# Reading a Nanobody Interface on a TDP2-like Enzyme, One Variant at a Time

Start with a phenylalanine. It sits on a short helix at the surface of our target, its greasy ring available to a partner, and around it lie a strand with an isoleucine, a glycine-rich loop and an aspartate. The target is tyrosyl-DNA phosphodiesterase 2-like from *Lagopus leucura*, the white-tailed ptarmigan; its relative TDP2 frees DNA ends from trapped topoisomerase 2. The binder is a nanobody.

Everything here, structures and binding outcomes alike, is computed from models, and nothing has been measured.

Target sequence: SSYHSVENSIPVLFHVQVNISGNELCLMTSHLESTRDHSKERMKQLQIVLNKMQEESESTTVIFGGDTNLRDSEVAKVGGLPKNVTDIWEFLGKPQHCRYTWDTSSNTNLRLESKCKLRFDRLYFRPAAEGGHIIPQNMDLIGLEKLDCGRFPSDHWGLLCRFDVIL

Starting nanobody: QVQLVESGGGLVQAGGSLRLSCAASGIISGINIMGWYRQAPGKERELVAGILIGLDTPYYADSVKGRFTISRDNAKNTVYLQMNSLKPEDTAVYYCAARLGGRRGFNYWGQGTQVTVSS

Structure prediction before any mutation:
């Protein structure tokens, strides 16, 4: 499950444009550089993602989701999120039941003895400037049930976010 | 647990302006949207404007875009609706509303304030 991009200065960023009931939406995903030792590269990748989110039309709602491998201190070191971008988990009131997506004590795929819980998987949200009509409602963990082979689907828990379309 | 108190409604001639206020009190830390809805007699309640708390991103119904402005006090307990270029069609009871994070729809509503626009 460890990942190392051949293009360390530029993350692999996938995005798609969608229209929902007349509302333009851009969905983005990426996997940022893993491990403690690659913090500088990861922070540069974060800035690239945030810049890409800002490049979308102001009329488009932009949602980024991915395995960011971020620690909160790294977000602080890059100066925090732009004022028009929020971490969905924080926007929803920091619900504890879906805080940690990497959890060595509950996900046995990891096979690690030290107990560690980290919020590596994150969703960022930039509403449309003049039509914040697609708005996060709630968030839950997924992937918590073992497959028939006795392993979880991933060594990370997944996130499911539901949105309201207002109007 | 959250109380919303509107003020600023009244009678105004077409082309005029009014400013509505909504003061929130109680346990407000979980609110992530505040906004305004209105209801004219015999019609369904409709969105006027809203603002995403923290992000401070406004949104407006098409019928009021360019004429109405929603804003929030930096003390963060009061939202305002500046209504300019008022039309008789804007006549309604205006309600302040708030949404708690994690909940669908608006969970708290004010008592409403009457706005009447005479021709």

Residues are numbered sequentially along each chain shown. The phenylalanine is the target's Phe91. In the starting model, the nanobody's Asn32 (CDR1) and Leu55 (CDR2) rest against it. Leu55 also reaches the target's Asn84, Val85, Thr86, Phe125 and Pro127. Further along CDR2, Tyr59 meets the target's His133 and Ile166. In CDR3, Arg99 and Arg104 form salt bridges with the target's Asp164, and Gly102 pairs backbone to backbone with the target's Gln137.

Each variant below is built on the running best, the best design so far. Try guessing each outcome before you read it.

## 1. Tyrosine 59 to phenylalanine, with arginine 103 to serine

Both mutations arrive together. In CDR2, Tyr59 lies against the target's His133 and Ile166. In CDR3, Arg103 only grazes the target's Gln137 and Asp164.

Predicted binding improves over the running best, so both mutations are carried forward. Phe59 now touches the target's Gly132 and His133, while Ser103 stays at the margin. Nearby, the nanobody's Leu52 gains Gly132 and Tyr60 gains Glu130. Phenylalanine keeps the aromatic ring and sheds a polar hydroxyl, which may suit this spot, but the pair cannot be separated.

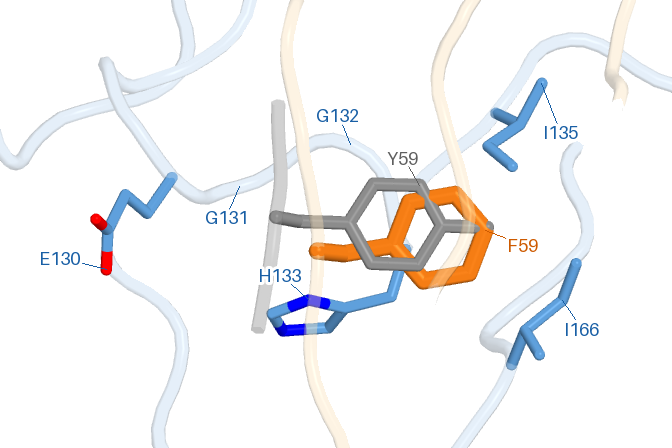
Close-up of tyrosine 59 to phenylalanine, old side chain gray, new one orange, and target residues blue, including Gly132, His133 and Ile166. Dashes in these pictures mark polar contacts in a single prediction; only those that persist from model to model count as bonds in the text.

## 2. Leucine 52 to tyrosine, with glycine 102 to serine

Leu52, in CDR2, sits against the target's Pro127, Gly132 and Ile135. Gly102, in CDR3, holds its backbone pairing with the target's Gln137.

The target is predicted to associate with this variant less readily than with the running best, which stays as it was. Tyr52 finds new company in the target's Phe91 and Phe125, and its side chain hydrogen-bonds to the backbone of Ile134. Ser102 touches Asn138, but the pairing with Gln137 is gone. That lost hydrogen bond may be part of the cost, though two mutations share the result.

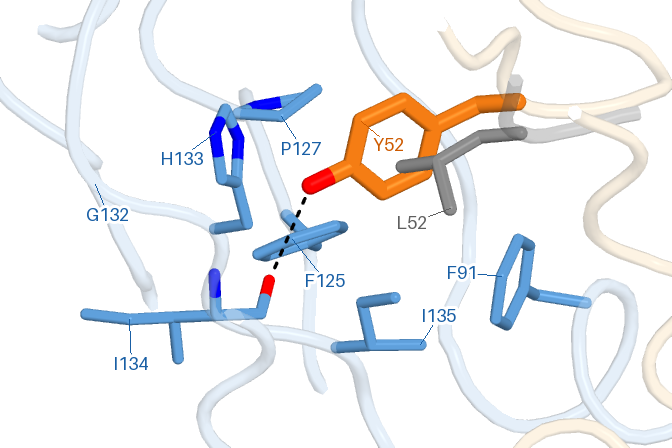
Close-up of leucine 52 to tyrosine, with the target's Phe91, Phe125, Pro127, Ile134 and Ile135 among the residues drawn.

## 3. Leucine 55 to phenylalanine, with glycine 102 to leucine

Leu55 nestles among six target residues: Asn84, Val85, Thr86, Phe91, Phe125 and Pro127. Gly102 is again paired with the target's Gln137.

This variant's affinity probably sinks below the running best, and neither mutation is kept. Phe55 holds all six neighbors. Leu102 picks up the target's Leu92 and Asn138 but gives up the backbone hydrogen bond to Gln137. Losing that bond may matter again, yet the larger side chain at 55 could also contribute.

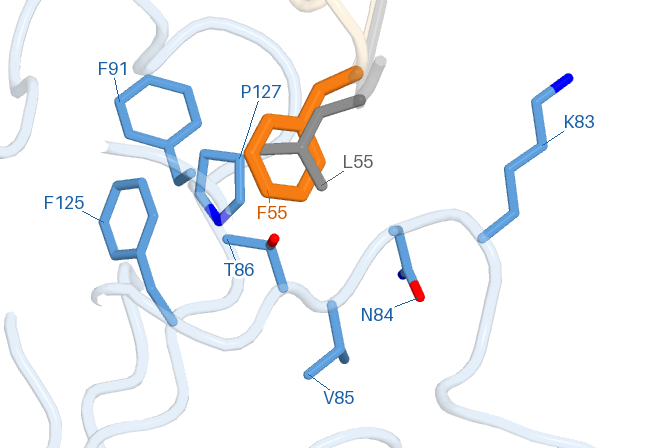
Close-up of leucine 55 to phenylalanine, with the target's Asn84, Val85, Thr86, Phe91, Phe125 and Pro127 in view.

## 4. Proline 58 to tyrosine

One mutation this time. Pro58, in CDR2, skims the target's glycine-rich loop, coming near Ala129, Glu130, Gly131 and Gly132 without settling on any of them.

Predicted binding deteriorates versus the running best, and Pro58 stays. Tyr58 is near only Ala129, and its neighbors suffer: Leu52 and Phe59 both lose the target's Gly132, and Tyr60 loses Glu130. Proline restrains its own backbone, so replacing it may loosen this stretch of the loop.

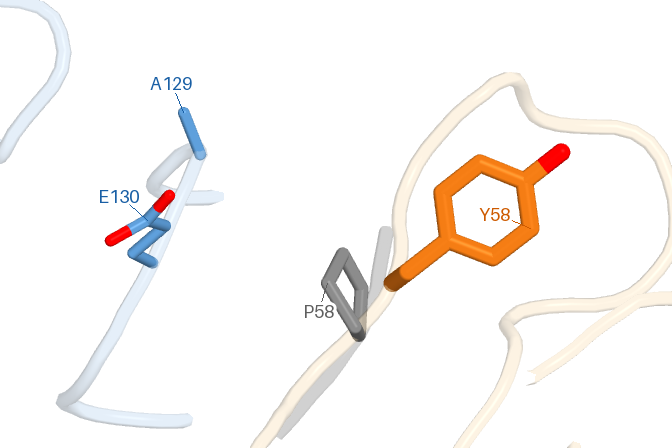
Close-up of proline 58 to tyrosine beside the target's Ala129 and Glu130.

## 5. Phenylalanine 59 to threonine, with arginine 104 to asparagine

Phe59 rests on the target's Gly132 and His133. Arg104, in CDR3, now lies only loosely near the target's Gln137 and Asp164.

The target is predicted to associate with this variant far less readily than with the running best, so both mutations are dropped. Thr59 reaches only the target's Gly131, and Asn104 remains as peripheral as the arginine was. Leu52 also loses Gly132, and Tyr60 loses Glu130. A small side chain at 59 probably covers too little surface, although the change at 104 might share the blame.

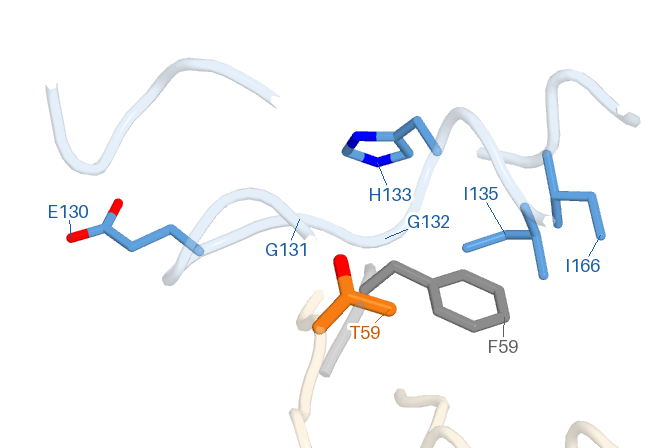
Close-up of phenylalanine 59 to threonine, with the target's Gly131, Gly132 and His133 among the residues drawn.

## 6. Leucine 55 to threonine

Back to Leu55 and its six target neighbors, this time with nothing else altered.

The variant's affinity probably sinks below the running best, and leucine remains. Thr55 keeps the target's Asn84, Val85, Thr86 and Pro127 but loses both phenylalanines, Phe91 and Phe125. Threonine is smaller than leucine and carries a hydroxyl, and that polarity may sit poorly in a largely greasy setting.

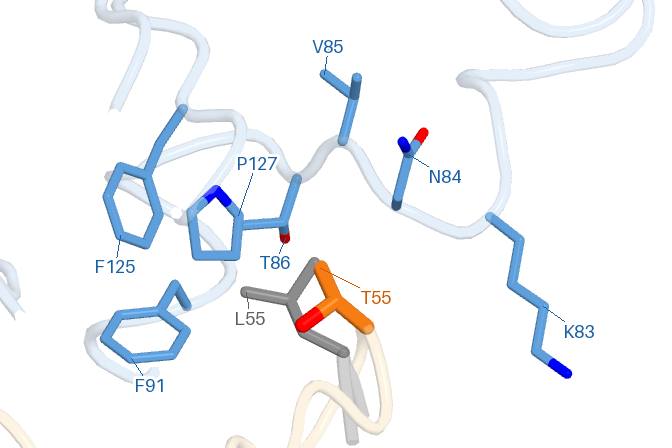
Close-up of leucine 55 to threonine, with the target's Asn84, Val85, Thr86, Phe91, Phe125 and Pro127.

## 7. Leucine 55 to tyrosine

Same position, same starting contacts, but now a large aromatic ring with a hydroxyl at its tip.

Predicted binding deteriorates sharply versus the running best, which is unchanged. The model does not place Tyr55 reliably, so there are no new contacts to interpret. The added bulk may be hard to accommodate, but the structure cannot tell us.

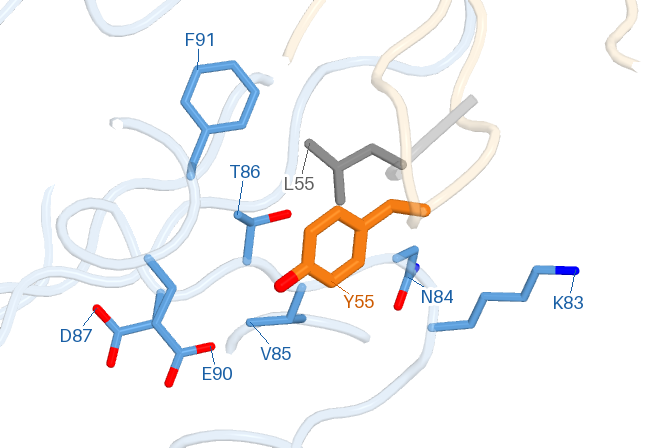
Close-up of leucine 55 to tyrosine near the target's Thr86, Asp87, Glu90 and Phe91.

## 8. Phenylalanine 59 to methionine

Phe59 lies against the target's Gly132 and His133. Methionine is also sizeable and nonpolar, but it is flexible and has no ring.

The target is predicted to associate with this variant about as readily as with the running best, and phenylalanine stays. Met59 turns to different partners, the target's Ile166 and Leu167. Meanwhile the nanobody's Ile33 loses Ile135, Leu52 loses Gly132 and Tyr60 loses Glu130. The new greasy contacts perhaps offset those losses.

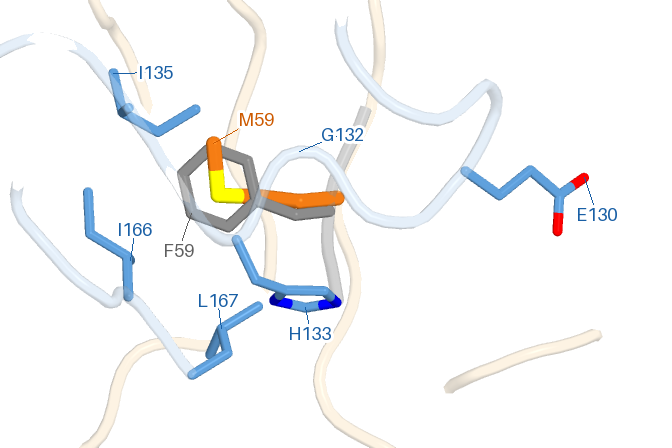
Close-up of phenylalanine 59 to methionine, with the target's Gly132, His133, Ile166 and Leu167 among the residues drawn.

## 9. Leucine 55 to valine

Leu55 once more, with its six target neighbors. Valine is close to threonine in size and shape, but entirely nonpolar.

This variant's affinity probably stays level with the running best, and leucine is retained. Val55 keeps the target's Asn84, Val85, Thr86 and Pro127 and loses Phe91 and Phe125, exactly the contacts threonine kept and lost. Since the neighbors match, valine's lack of a polar group is a likely reason it fares better than threonine.

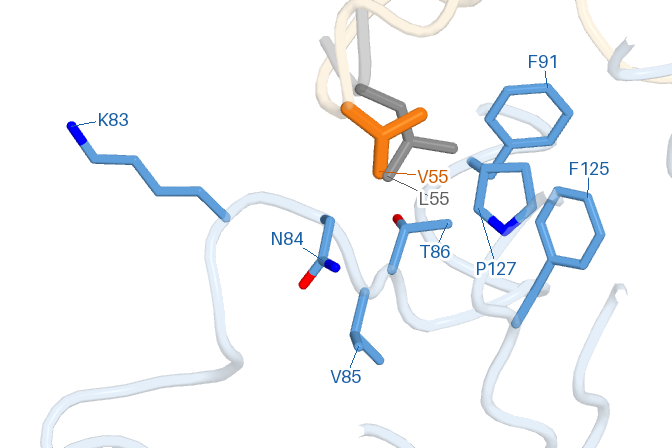
Close-up of leucine 55 to valine, with the target's Asn84, Val85, Thr86, Phe91, Phe125 and Pro127.

## 10. Asparagine 32 to serine

We move to CDR1, where Asn32 leans on the target's Phe91.

Predicted binding holds steady versus the running best, and asparagine stays. Ser32 still touches Phe91. Elsewhere, Phe59 trades His133 for Gly131, Arg104 gains Gln137, and Leu52 and Tyr60 lose Gly132 and Glu130. Both side chains at 32 are small and polar, which may be why the swap matters little.

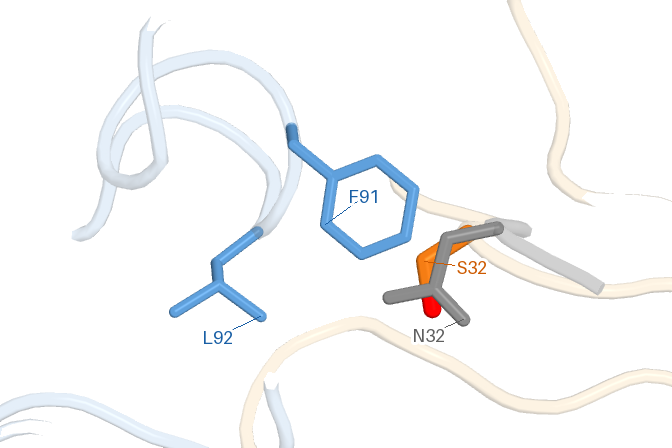
Close-up of asparagine 32 to serine beside the target's Phe91 and Leu92.

## 11. Phenylalanine 59 to tyrosine, with arginine 104 to threonine

Phe59 touches the target's Gly132 and His133, and this mutation restores the original tyrosine. Arg104 hovers near the target's Gln137 and Asp164.

The target is predicted to associate with this variant about as readily as with the running best, so nothing changes. Tyr59 meets the target's Gly132, His133, Ile135 and Ile166. Thr104 stays near Gln137 only. Asn32 gains a side-chain hydrogen bond to the backbone of Phe91, and Tyr60 loses Glu130. Keeping an aromatic ring at 59 may help preserve binding here, though opposing effects could also cancel.

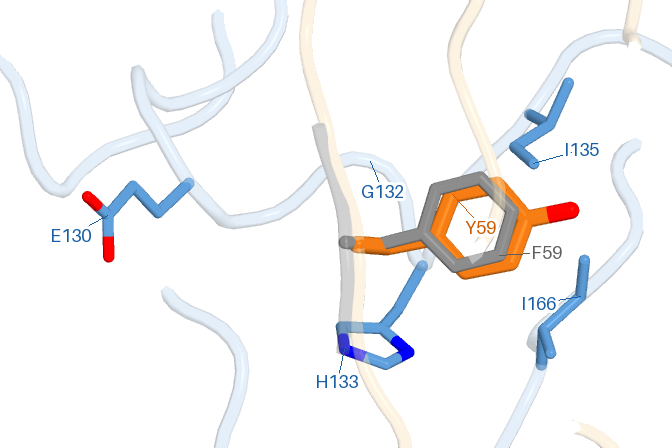
Close-up of phenylalanine 59 to tyrosine, with the target's Gly132, His133, Ile135 and Ile166 among the residues drawn.

## 12. Isoleucine 53 to leucine, with proline 58 to glycine

Both positions are in CDR2 and both are peripheral: Ile53 comes near the target's Phe91, and Pro58 skims residues 129 to 132 of the target's loop.

This variant's affinity probably sinks far below the running best, and both mutations are dropped. Leu53 remains near Phe91, while Gly58 approaches only Ala129. Leu52 loses Gly132 and Tyr60 loses Glu130. Glycine is the most flexible residue, so losing proline's restraint is a plausible cause, but the change at 53 is not ruled out.

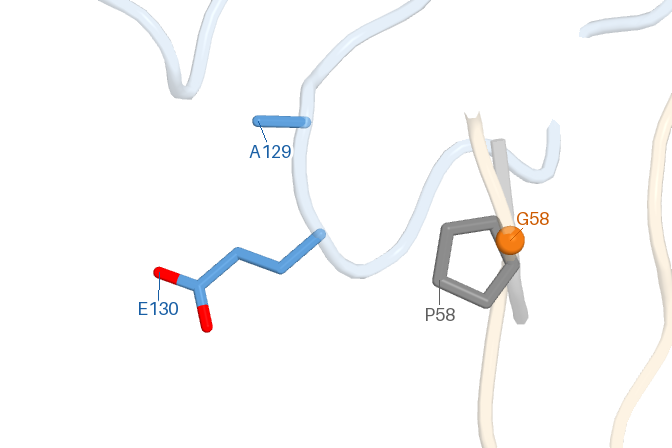
Close-up of proline 58 to glycine beside the target's Ala129 and Glu130.

## 13. Glycine 102 to glutamine

Gly102, in CDR3, has no side chain to offer. Its contribution is the backbone pairing with the target's Gln137.

Predicted binding improves greatly over the running best, and glutamine 102 is carried forward. Its backbone still hydrogen-bonds to Gln137, while its side chain hydrogen-bonds to the backbone of the target's Met139 and lies against Leu92, Pro95 and Asn138. Asn32 also gains a side-chain bond to the backbone of Phe91; Tyr60 loses Glu130. A long polar side chain probably adds contacts here without giving up the link to Gln137.

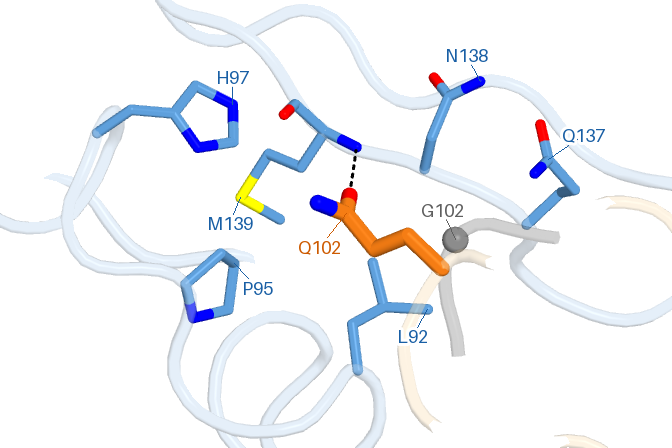
Close-up of glycine 102 to glutamine, with the target's Leu92, Pro95, Gln137, Asn138 and Met139 among the residues drawn.

## 14. Leucine 55 to tyrosine, with glycine 101 to threonine

Tyrosine returns at 55, now on the background with Gln102. Leu55 currently touches the target's Asn84, Val85, Thr86, Phe125 and Pro127. Gly101, in CDR3, lies loosely near the target's Leu92 and Gln137.

The target is predicted to associate with this variant far less readily than with the running best, which stands. Tyr55 touches Thr86 and Phe91, and its side chain hydrogen-bonds to Glu90 and to the backbone of Asp87. Thr101 reaches Leu92, but Gln102 loses both Leu92 and its backbone bond to Gln137. The new polar contacts apparently do not repay what is lost, and the two mutations cannot be judged separately.

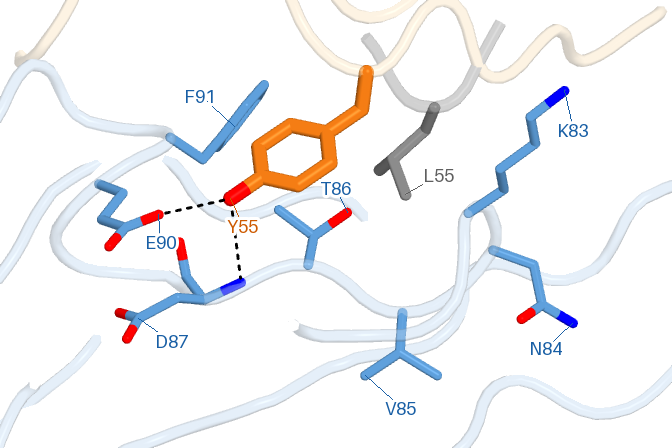
Close-up of leucine 55 to tyrosine, with the target's Thr86, Asp87, Glu90 and Phe91 among the residues drawn.

## 15. Isoleucine 33 to leucine, with glycine 101 to alanine

Ile33, in CDR1, sits on the target's Ile135. Gly101 is still only loosely near Leu92 and Gln137.

This variant's affinity probably rises above the running best, and both mutations are carried forward. Leu33 touches Ile135 and also Ile166, and Ala101 settles on Leu92. Tyr37 gains a side-chain hydrogen bond to the backbone of Leu167, Pro58 pairs backbone to backbone with Gly132, and Tyr60 regains Glu130. Against that, Leu52 loses Phe91 and Pro127, and Phe59 loses Ile135. The small added greasy contacts may help, but which mutation matters more is unresolved.

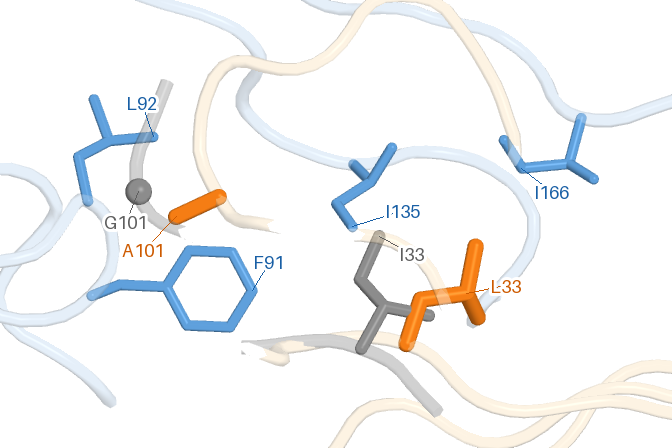
Close-up of isoleucine 33 to leucine and glycine 101 to alanine, with the target's Phe91, Leu92, Ile135 and Ile166.

## 16. Isoleucine 53 to valine, with arginine 104 to lysine

Ile53 is peripheral to the target's Phe91, and Arg104 to Gln137 and Asp164.

Predicted binding holds steady versus the running best, and neither mutation is adopted. Val53 and Lys104 stay as peripheral as their predecessors, while Gln102 gains a backbone pairing with Gln137. Both swaps are conservative, one nonpolar for nonpolar and one positive for positive, which fits the small effect.

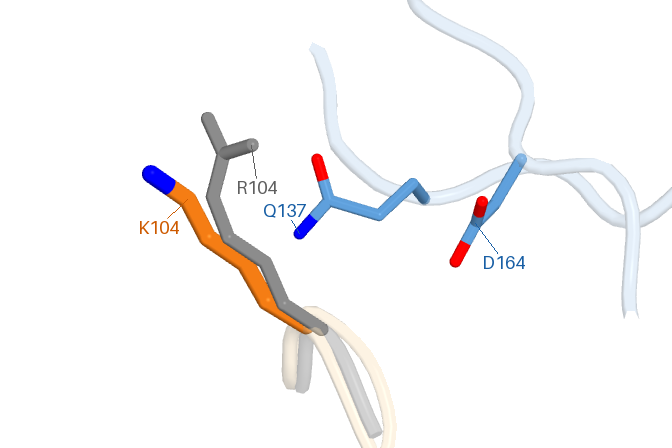
Close-up of arginine 104 to lysine near the target's Gln137 and Asp164.

## What this target wants from a binder

The overall best is the variant with leucine 33 and alanine 101, which also carries phenylalanine 59, glutamine 102 and serine 103. It is predicted to bind far better than the starting nanobody.

Final nanobody: QVQLVESGGGLVQAGGSLRLSCAASGIISGINLMGWYRQAPGKERELVAGILIGLDTPFYADSVKGRFTISRDNAKNTVYLQMNSLKPEDTAVYYCAARLAQSRGFNYWGQGTQVTVSS

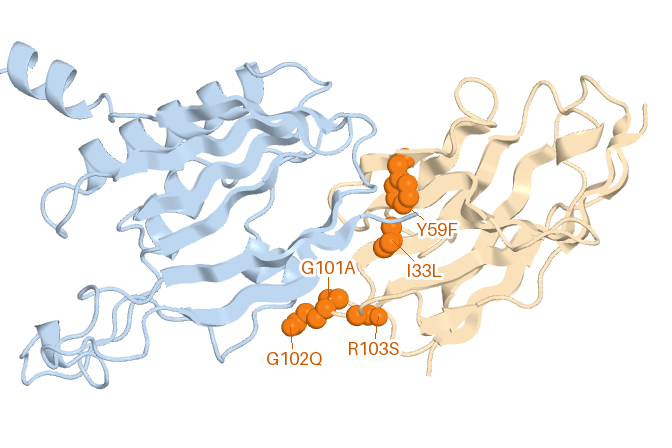
The whole final complex, target pale blue and nanobody pale orange, with the side chains that differ from the start shown as orange spheres.

The predictions favor a nonpolar, mid-sized side chain at 55, among the target's Val85, Phe91, Phe125 and Pro127. Leucine serves well and valine about equally; threonine costs binding, tyrosine costs much more, and phenylalanine was seen only in a losing pair.

At 59, facing Gly132 and His133, they favor a sizeable side chain. Phenylalanine and methionine are comparable, tyrosine appears so too, and threonine belongs to a pair that falls far behind. At 58, keep proline: tyrosine is worse, and glycine features in a much worse pair.

The clearest single gain is glutamine at 102, which bonds to Gln137 through its backbone and reaches beyond it with its side chain. Serine and leucine there appear only in weaker pairs, both without that backbone bond. Leucine 33 and alanine 101 help as a pair, against Ile135, Ile166 and Leu92.

Position 32 accepts asparagine or serine, and 104 seems tolerant, with lysine or threonine appearing in pairs that hold level. Arg99 keeps its salt bridge with Asp164 in the final model; it was never varied, so its importance is only an expectation from opposite charges. Above all, the predictions advise against trading greasy contact at 55 for polar groups, or losing the backbone link to Gln137.